# Mutating an antibody Fv against a Ktedonobacter DUF4162 protein

The target, a DUF4162 domain-containing protein from Ktedonobacter sp.: MRSSSRWEVEAANPEQVCRLLAQVPILRSVTIEQGLVVIDAPHIRGRDLIHYLAQNNIWPESVRRGEEDLEHIFLRLTDKEAGL

The starting Fv: VH: EVQLVQSGAELKKPGESLKISCKASGYFLTREFIVWVRQMPGEGLEWMGSILVGTLKPRYSLSFEGRVTFSVDKSTTTAYLQWSSLKVSDSAIYYCAREGVPESDDDDDQPWGQGTLVTVSS VL: DIVMTQSPSSLSASVGDRVTITCRASQSVSSFFNWYQQKPGKAPKVLIYAADNLESGIPSRFSGSGSGSHFTLTISSLQPEDFATYYCQEIFNPRSETFGQGTKVEIK

Structure prediction before any mutation:
Amino acid sequence: MRSSSRWEVEAANPEQVCRLLAQVPILRSVTIEQGLVVIDAPHIRGRDLIHYLAQNNIWPESVRRGEEDLEHIFLRLTDKEAGL
Amino acid sequence: EVQLVQSGAELKKPGESLKISCKASGYFLTREFIVWVRQMPGEGLEWMGSILVGTLKPRYSLSFEGRVTFSVDKSTTTAYLQWSSLKVSDSAIYYCAREGVPESDDDDDQPWGQGTLVTVSS
Amino acid sequence: DIVMTQSPSSLSASVGDRVTITCRASQSVSSFFNWYQQKPGKAPKVLIYAADNLESGIPSRFSGSGSGSHFTLTISSLQPEDFATYYCQEIFNPRSETFGQGTKVEIK
């Protein structure tokens, strides 16, 4: 089972945050899901992400590590076949 | 198994233009960067900048902004580094590299090109 | 711009020795930091990414530590194939992503 690498950032301007973080090569993907900025970065700590955002004058409402269970991951991998 | 193969060595005169290439054996992912690094003879590594494949938006270090141009041709899976007017001080080895690619389980993954030697002399 | 200062600039060590290379950043770069190995005539390769994560295919005798402005690369038991130059790099500043000046490791 793969450890979650997901970070979720709640911010006033998610599009601005997404554009800023997309410039960082070690952040493997940065997207917006349901108004949250979602980052795939298995190798960084939340405080490192907060520090980078703060240095760029971004002060998020929250930063948390996302969790995915096996059922959720399975559904994503089979969405095409399951019609979800 | 993805490899970057760079174009061959170049011998140029000051003031000439040059475009060198960095070809991937596979395809580029939209979220990956192609990075350019200079290494002058006997010196260390110097980050020149990068280009985000998905947007084709380049970022240049302050030392290289306005002096070089990065581009990517997605149809040929090739990145390019260009000078409009070479100087003797541009004599160096130039590497390309991929960043932002998911870690491979295959030990044959080679995210750096082999380098292109550029010699500029009058 | 962020200045990356490596020490030592060169070192000689025997096979089996524990080797430590340090890198200091002129300002905090958090863990947005890599280590590279370059052998003569070859392209560099990543050893450690994000300060302390071992790259796939790199022997476990290599390790990285640190966060902020002080970073360490350790080779727990130096091998003959570890003769190379080692570079640190910050990837915190999107406009400068600066390399250190390098540390040459010679096997004696």

The site combined two helical stretches of the target, around Q23 and Y52, with loops around P25 and H43. Heavy-chain F33 and E99 lay against target P25, while light-chain F32 and F92 met at target Y52.

All structures and outcomes here came from computation, not measurement. Residues are numbered sequentially along each chain.

## Light-chain P94N and R95K

In CDR-L3, P94 grazed target Q23 and Y52, and R95 had no steady contact. Predicted affinity worsened. The mutant could not be placed confidently, and neither mutation could be blamed alone.

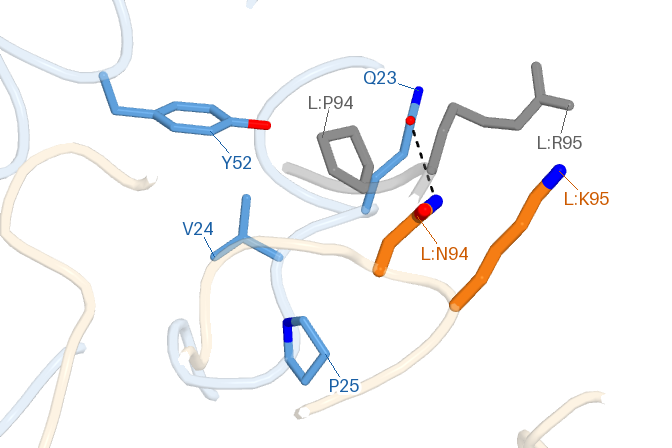
Light-chain P94N and R95K near target Q23 and Y52, with old side chains gray, new ones orange and target residues blue. In every panel, a dashed line is a polar contact in that particular model; the description keeps to bonds found in a majority of the models.

## Heavy-chain L29R

L29, in CDR-H1, made no steady target contact. The mutant was predicted to bind more tightly and became the working design. Arginine made no steady contact either, but the pose shifted: heavy-chain R31 gained hydrogen bonds to the backbone of target A22, V24 and L27, while heavy-chain R59 lost its bond to target Q23. The benefit was probably indirect.

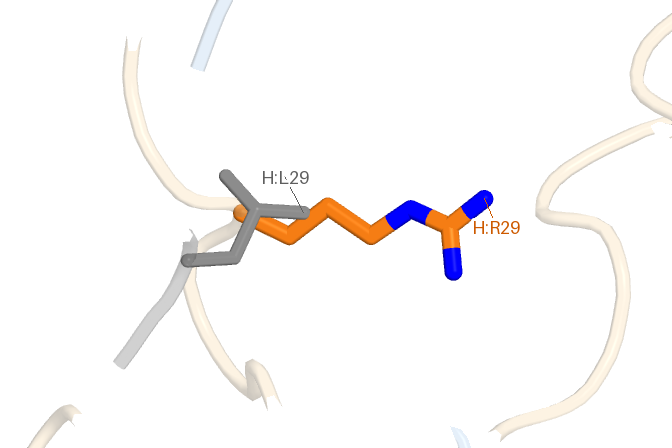
Heavy-chain L29R, with no target residue close enough to draw.

## Heavy-chain R31L and V101F

R31 held those backbone bonds, and V101, in CDR-H3, rested against target I26 and H43. The pair appeared very detrimental to predicted binding, leaving no reliable pose. Leucine's side chain cannot hydrogen-bond, though the bulkier phenylalanine may also have contributed.

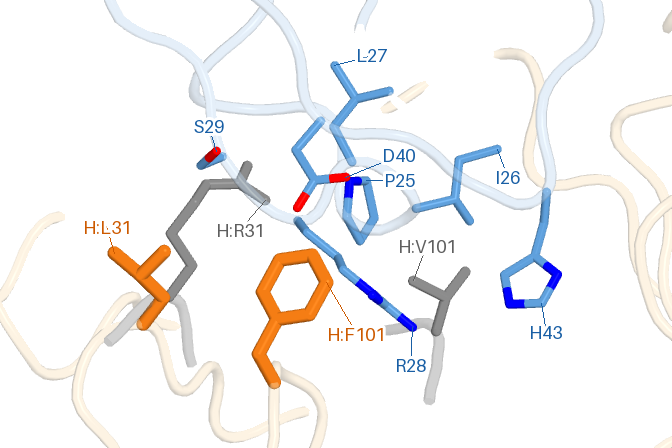
Heavy-chain R31L and V101F, overlaid on the earlier pose near target I26, L27 and H43.

## Heavy-chain R31P and light-chain S31T

Heavy-chain R31 bonded the target backbone, while light-chain S31, in CDR-L1, brushed target R45 and D48. These mutations yielded a far looser predicted binder with no trustworthy placement. Proline removed arginine's donors and could have bent the loop; threonine's share was unknown.

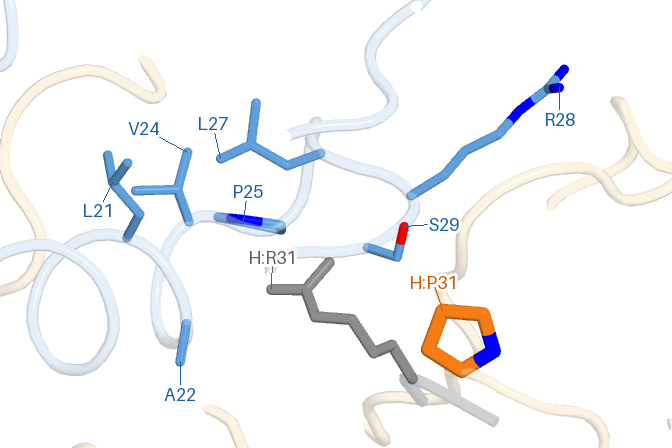
Heavy-chain R31P, overlaid on the earlier pose near target A22, V24 and L27.

## Heavy-chain R31S

Here the arginine bonding target A22, V24 and L27 changed alone. Predicted affinity fell steeply, and no pose was convincing. All replacements considered, the position seemed to need arginine's reach and its ability to donate to several backbone carbonyls at once.

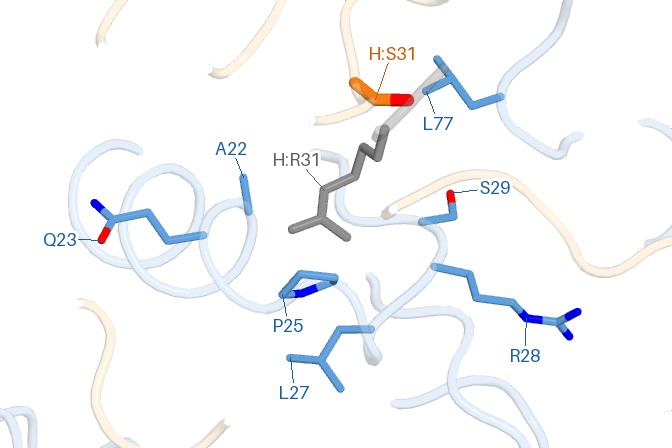
Heavy-chain R31S near target A22, P25 and L27.

## Light-chain S30R

S30, in CDR-L1, lay against target D48 and hydrogen-bonded to H51. The mutant was predicted to be looser than the working design. In a different pose, arginine bonded to target Q23 and leaned on Y52. Its length probably did not suit serine's niche, despite the acidic neighbour.

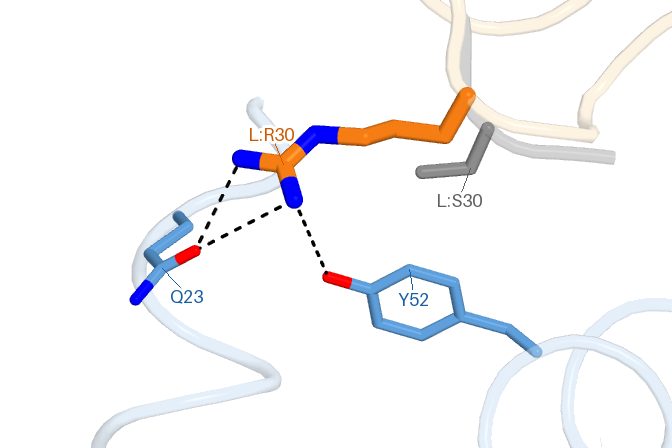
Light-chain S30R near target Q23 and Y52, with the old binder overlaid on the new pose.

## Heavy-chain F33Y

F33, in CDR-H1, pressed against target Q23 and P25. Tyrosine appeared highly damaging to predicted binding, and the complex became uncertain. The added hydroxyl may have lacked room or a bonding partner.

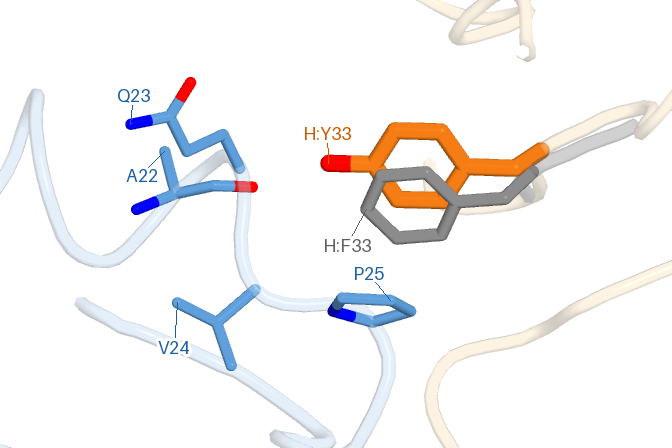
Heavy-chain F33Y, overlaid on the earlier pose near target Q23 and P25.

## Light-chain S30H and S31R

S30 engaged target D48 and H51, and S31 skimmed R45 and D48. The pair gave a much weaker predicted binder, without a dependable pose. Enlarging both serines may have crowded this helix face.

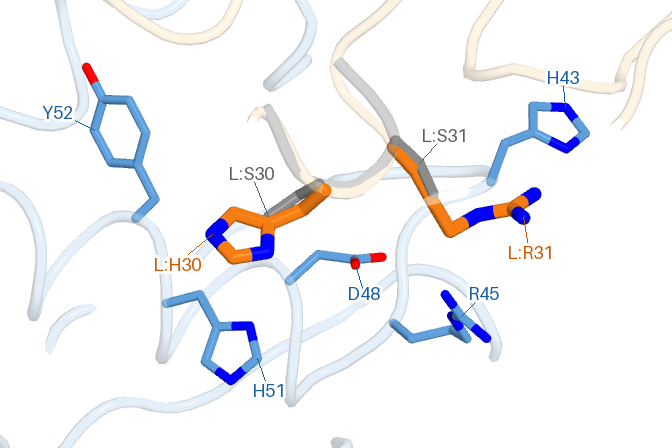
Light-chain S30H and S31R near target R45, D48 and H51.

## Heavy-chain R29S and V101I

R29 had no steady contact, while V101 touched target I26 and H43. Predicted affinity dropped sharply, and the docking was unresolved. Losing arginine may have undone its indirect benefit, or isoleucine may have fitted poorly.

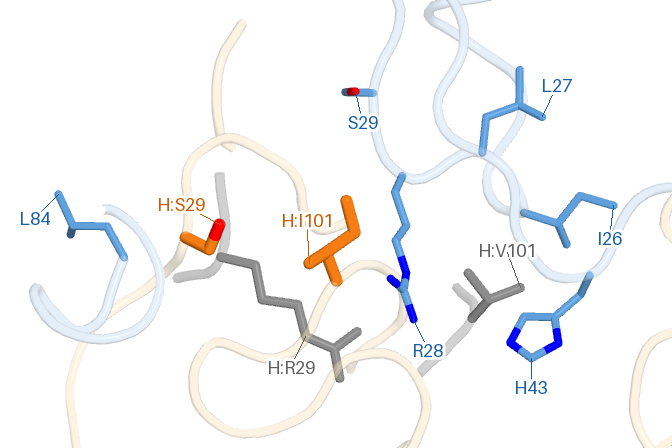
Heavy-chain R29S and V101I, overlaid on the earlier pose near target I26, R28 and H43.

## Heavy-chain E103F and light-chain F32R

Heavy-chain E103 just reached target R28; light-chain F32 nestled among target V24, I26, D48 and Y52. The mutant was predicted to be far looser and had no credible pose. Putting a charge into that largely hydrophobic patch was a plausible cause, though untested alone.

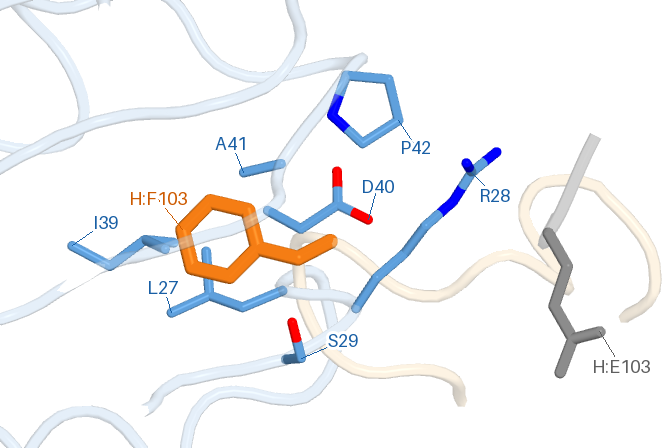
Heavy-chain E103F, overlaid on the earlier pose near target R28, D40 and P42.

## Heavy-chain P102Q and light-chain S30K

Heavy-chain P102 grazed target R28 and H43, and light-chain S30 engaged target D48 and H51. The pair appeared detrimental to predicted binding. In a changed pose, glutamine had no steady contact, while lysine bonded to target Q23 and touched V24 and Y52. The resemblance to light-chain S30R suggested that long, basic side chains here favored another orientation.

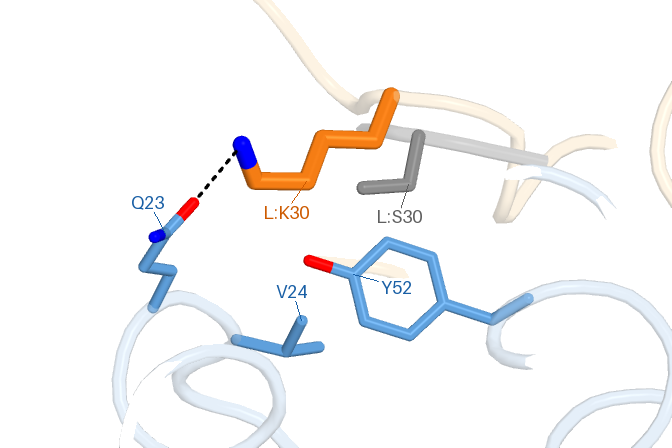
Light-chain S30K near target Q23, V24 and Y52, with the old binder overlaid on the new pose.

## Light-chain S31Y

S31 made only glancing contact with target R45 and D48. Tyrosine yielded a far looser predicted binder that could not be positioned reliably. Every mutant enlarging this serine had fared poorly, suggesting limited room.

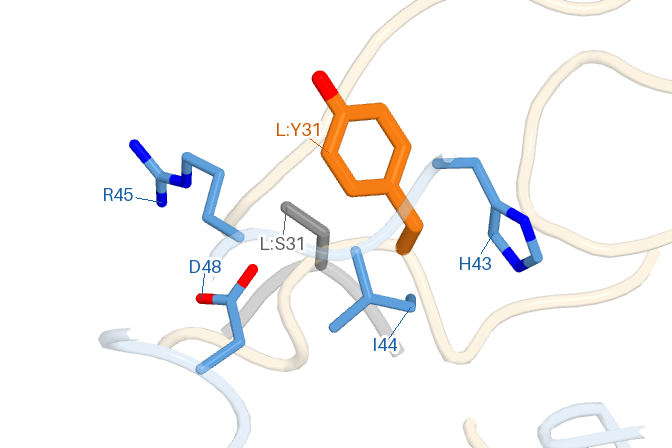
Light-chain S31Y near target H43, R45 and D48.

## Heavy-chain F33R

F33 covered target Q23 and P25. Predicted affinity worsened greatly, with no settled pose. Like tyrosine, arginine added length and polarity where a plain nonpolar ring probably suited the target's proline.

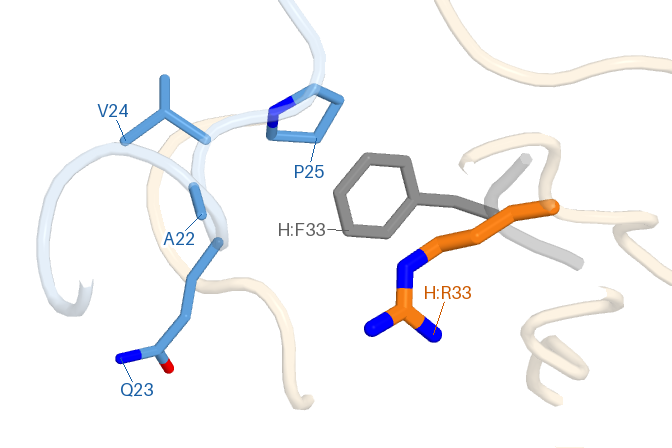
Heavy-chain F33R near target Q23 and P25.

## Light-chain Y49T and P94N

Framework Y49 rested on target H43, and P94 on target Q23. The mutant was predicted to be tighter and became the working design. Threonine had no steady contact, but asparagine hydrogen-bonded to target N56. Light-chain A50 took up contact with target H43, while heavy-chain V101 lost it.

The new amide pairing may have helped, as may removing tyrosine's bulk. Light-chain P94N had earlier lost ground alongside R95K, so its value perhaps depended on context.

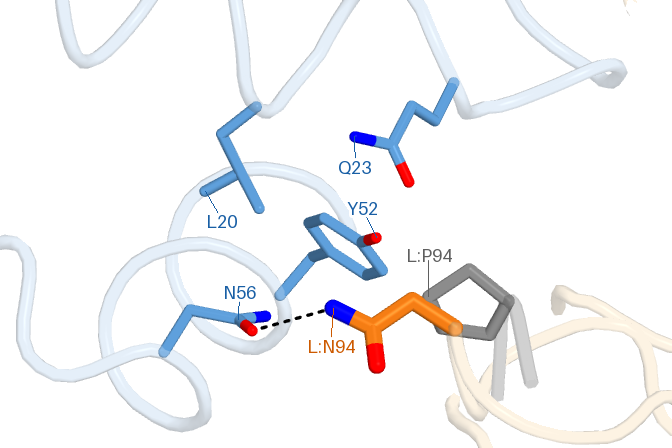
Light-chain P94N near target Q23, Y52 and N56.

## Heavy-chain D106T and light-chain S30F

Heavy-chain D106 brushed target K80, while light-chain S30 still engaged target D48 and H51. The pair appeared strongly detrimental to predicted binding, and no clear pose emerged. Phenylalanine's bulk and missing hydroxyl offered one explanation, though the lost aspartate might also have mattered.

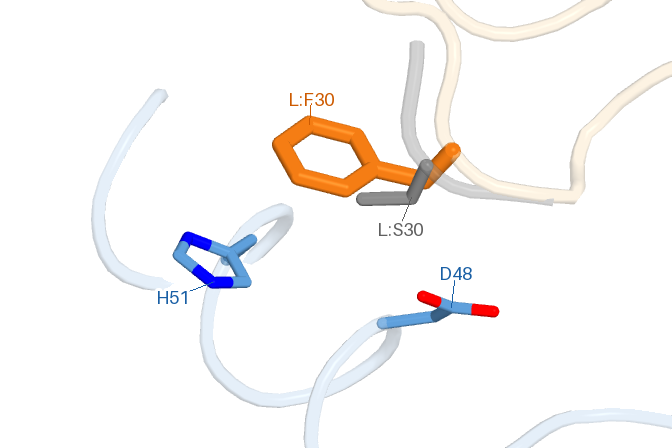
Light-chain S30F near target D48 and H51.

## Heavy-chain V101I and light-chain F92E

Heavy-chain V101 shared a backbone hydrogen bond with target P25 and touched I26, R28 and P42. Light-chain F92, in CDR-L3, lay across target H51, Y52 and Q55. The mutations produced a much looser predicted binder of uncertain placement. Glutamate gave up aromatic packing, and isoleucine may have crowded the target loop.

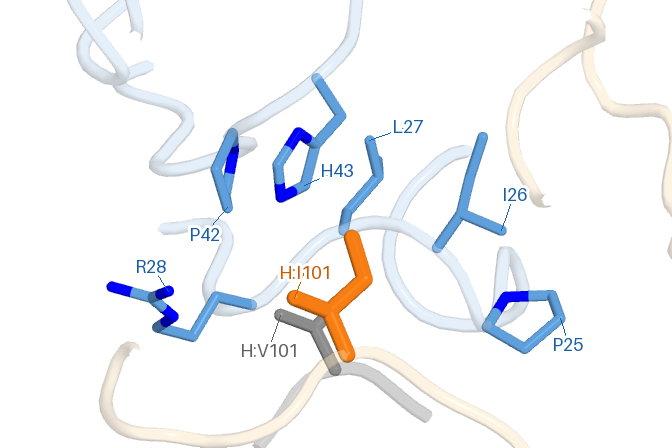
Heavy-chain V101I near target P25, I26, R28 and P42.

## Heavy-chain G100S and light-chain F92T

Heavy-chain G100 skimmed target P25, and light-chain F92 covered target H51, Y52 and Q55. Predicted affinity declined steeply, leaving the pose in doubt. Losing the ring again was a possible cause, but serine could also have strained CDR-H3.

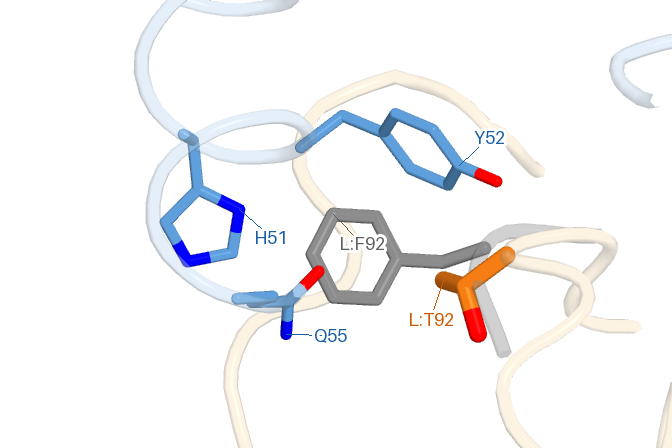
Light-chain F92T near target H51, Y52 and Q55.

## Light-chain S96K and E97Y

In CDR-L3, S96 had no steady contact and E97 grazed target P25. The mutant was predicted to be tighter and was carried forward. Lysine made no steady contact, and tyrosine only brushed target Q23 and P25. Elsewhere, heavy-chain R59 regained its bond to the target Q23 backbone, heavy-chain V101 reached target L27, and light-chain F32 reached target I44. The pair probably helped by adjusting the overall fit.

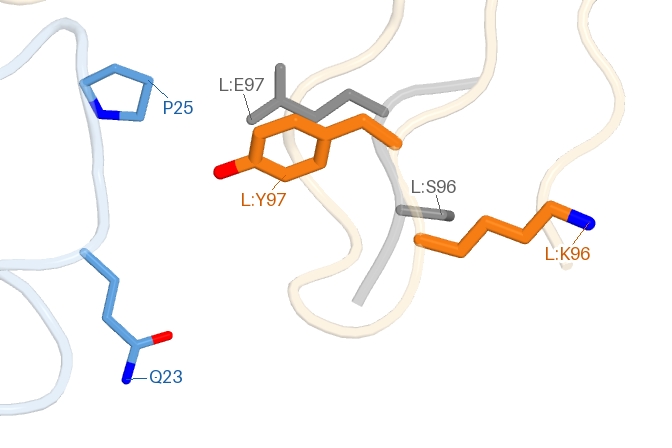
Light-chain S96K and E97Y near target Q23 and P25.

## The final design

The best design overall: VH: EVQLVQSGAELKKPGESLKISCKASGYFRTREFIVWVRQMPGEGLEWMGSILVGTLKPRYSLSFEGRVTFSVDKSTTTAYLQWSSLKVSDSAIYYCAREGVPESDDDDDQPWGQGTLVTVSS VL: DIVMTQSPSSLSASVGDRVTITCRASQSVSSFFNWYQQKPGKAPKVLITAADNLESGIPSRFSGSGSGSHFTLTISSLQPEDFATYYCQEIFNNRKYTFGQGTKVEIK

It carried heavy-chain L29R and light-chain Y49T, P94N, S96K and E97Y. Its modelled interface was confident, and its predicted binding far exceeded that of the start.

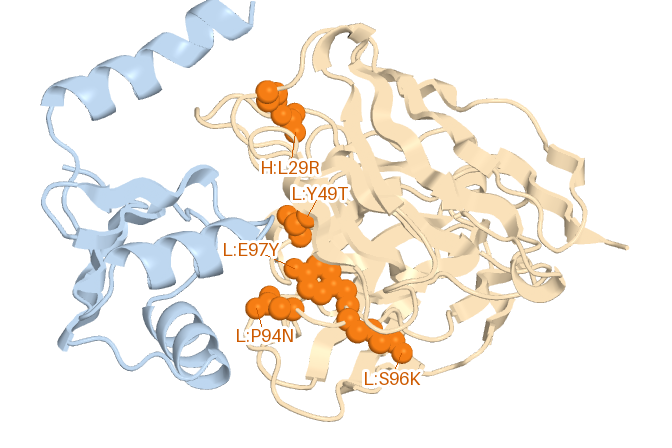
The final complex, with the target pale blue, the binder pale orange and mutated side chains as orange spheres.

## What this target wanted

On the heavy chain, the predictions favored arginine at 31 for the backbone of target A22, V24 and L27, and phenylalanine at 33 against target P25. The final model also placed heavy-chain V101 against target I26 to R28, with heavy-chain R59 bonding target Q23 and heavy-chain D105 forming a salt bridge with target R28.

On the light chain, they favored small serines at 30 and 31 beside target D48 and H51. Phenylalanines at 32 and 92 packed around target Y52, and asparagine at 94 bonded target Y52 and N56, though these were only tested in paired mutations.

The predictions argued against replacing heavy-chain R31 or F33 and against enlarging those serines, and more tentatively against enlarging heavy-chain V101 or making the light-chain phenylalanines polar. Gains came from the periphery, including heavy-chain 29 and light-chain 96 and 97, while the central side chains stayed intact.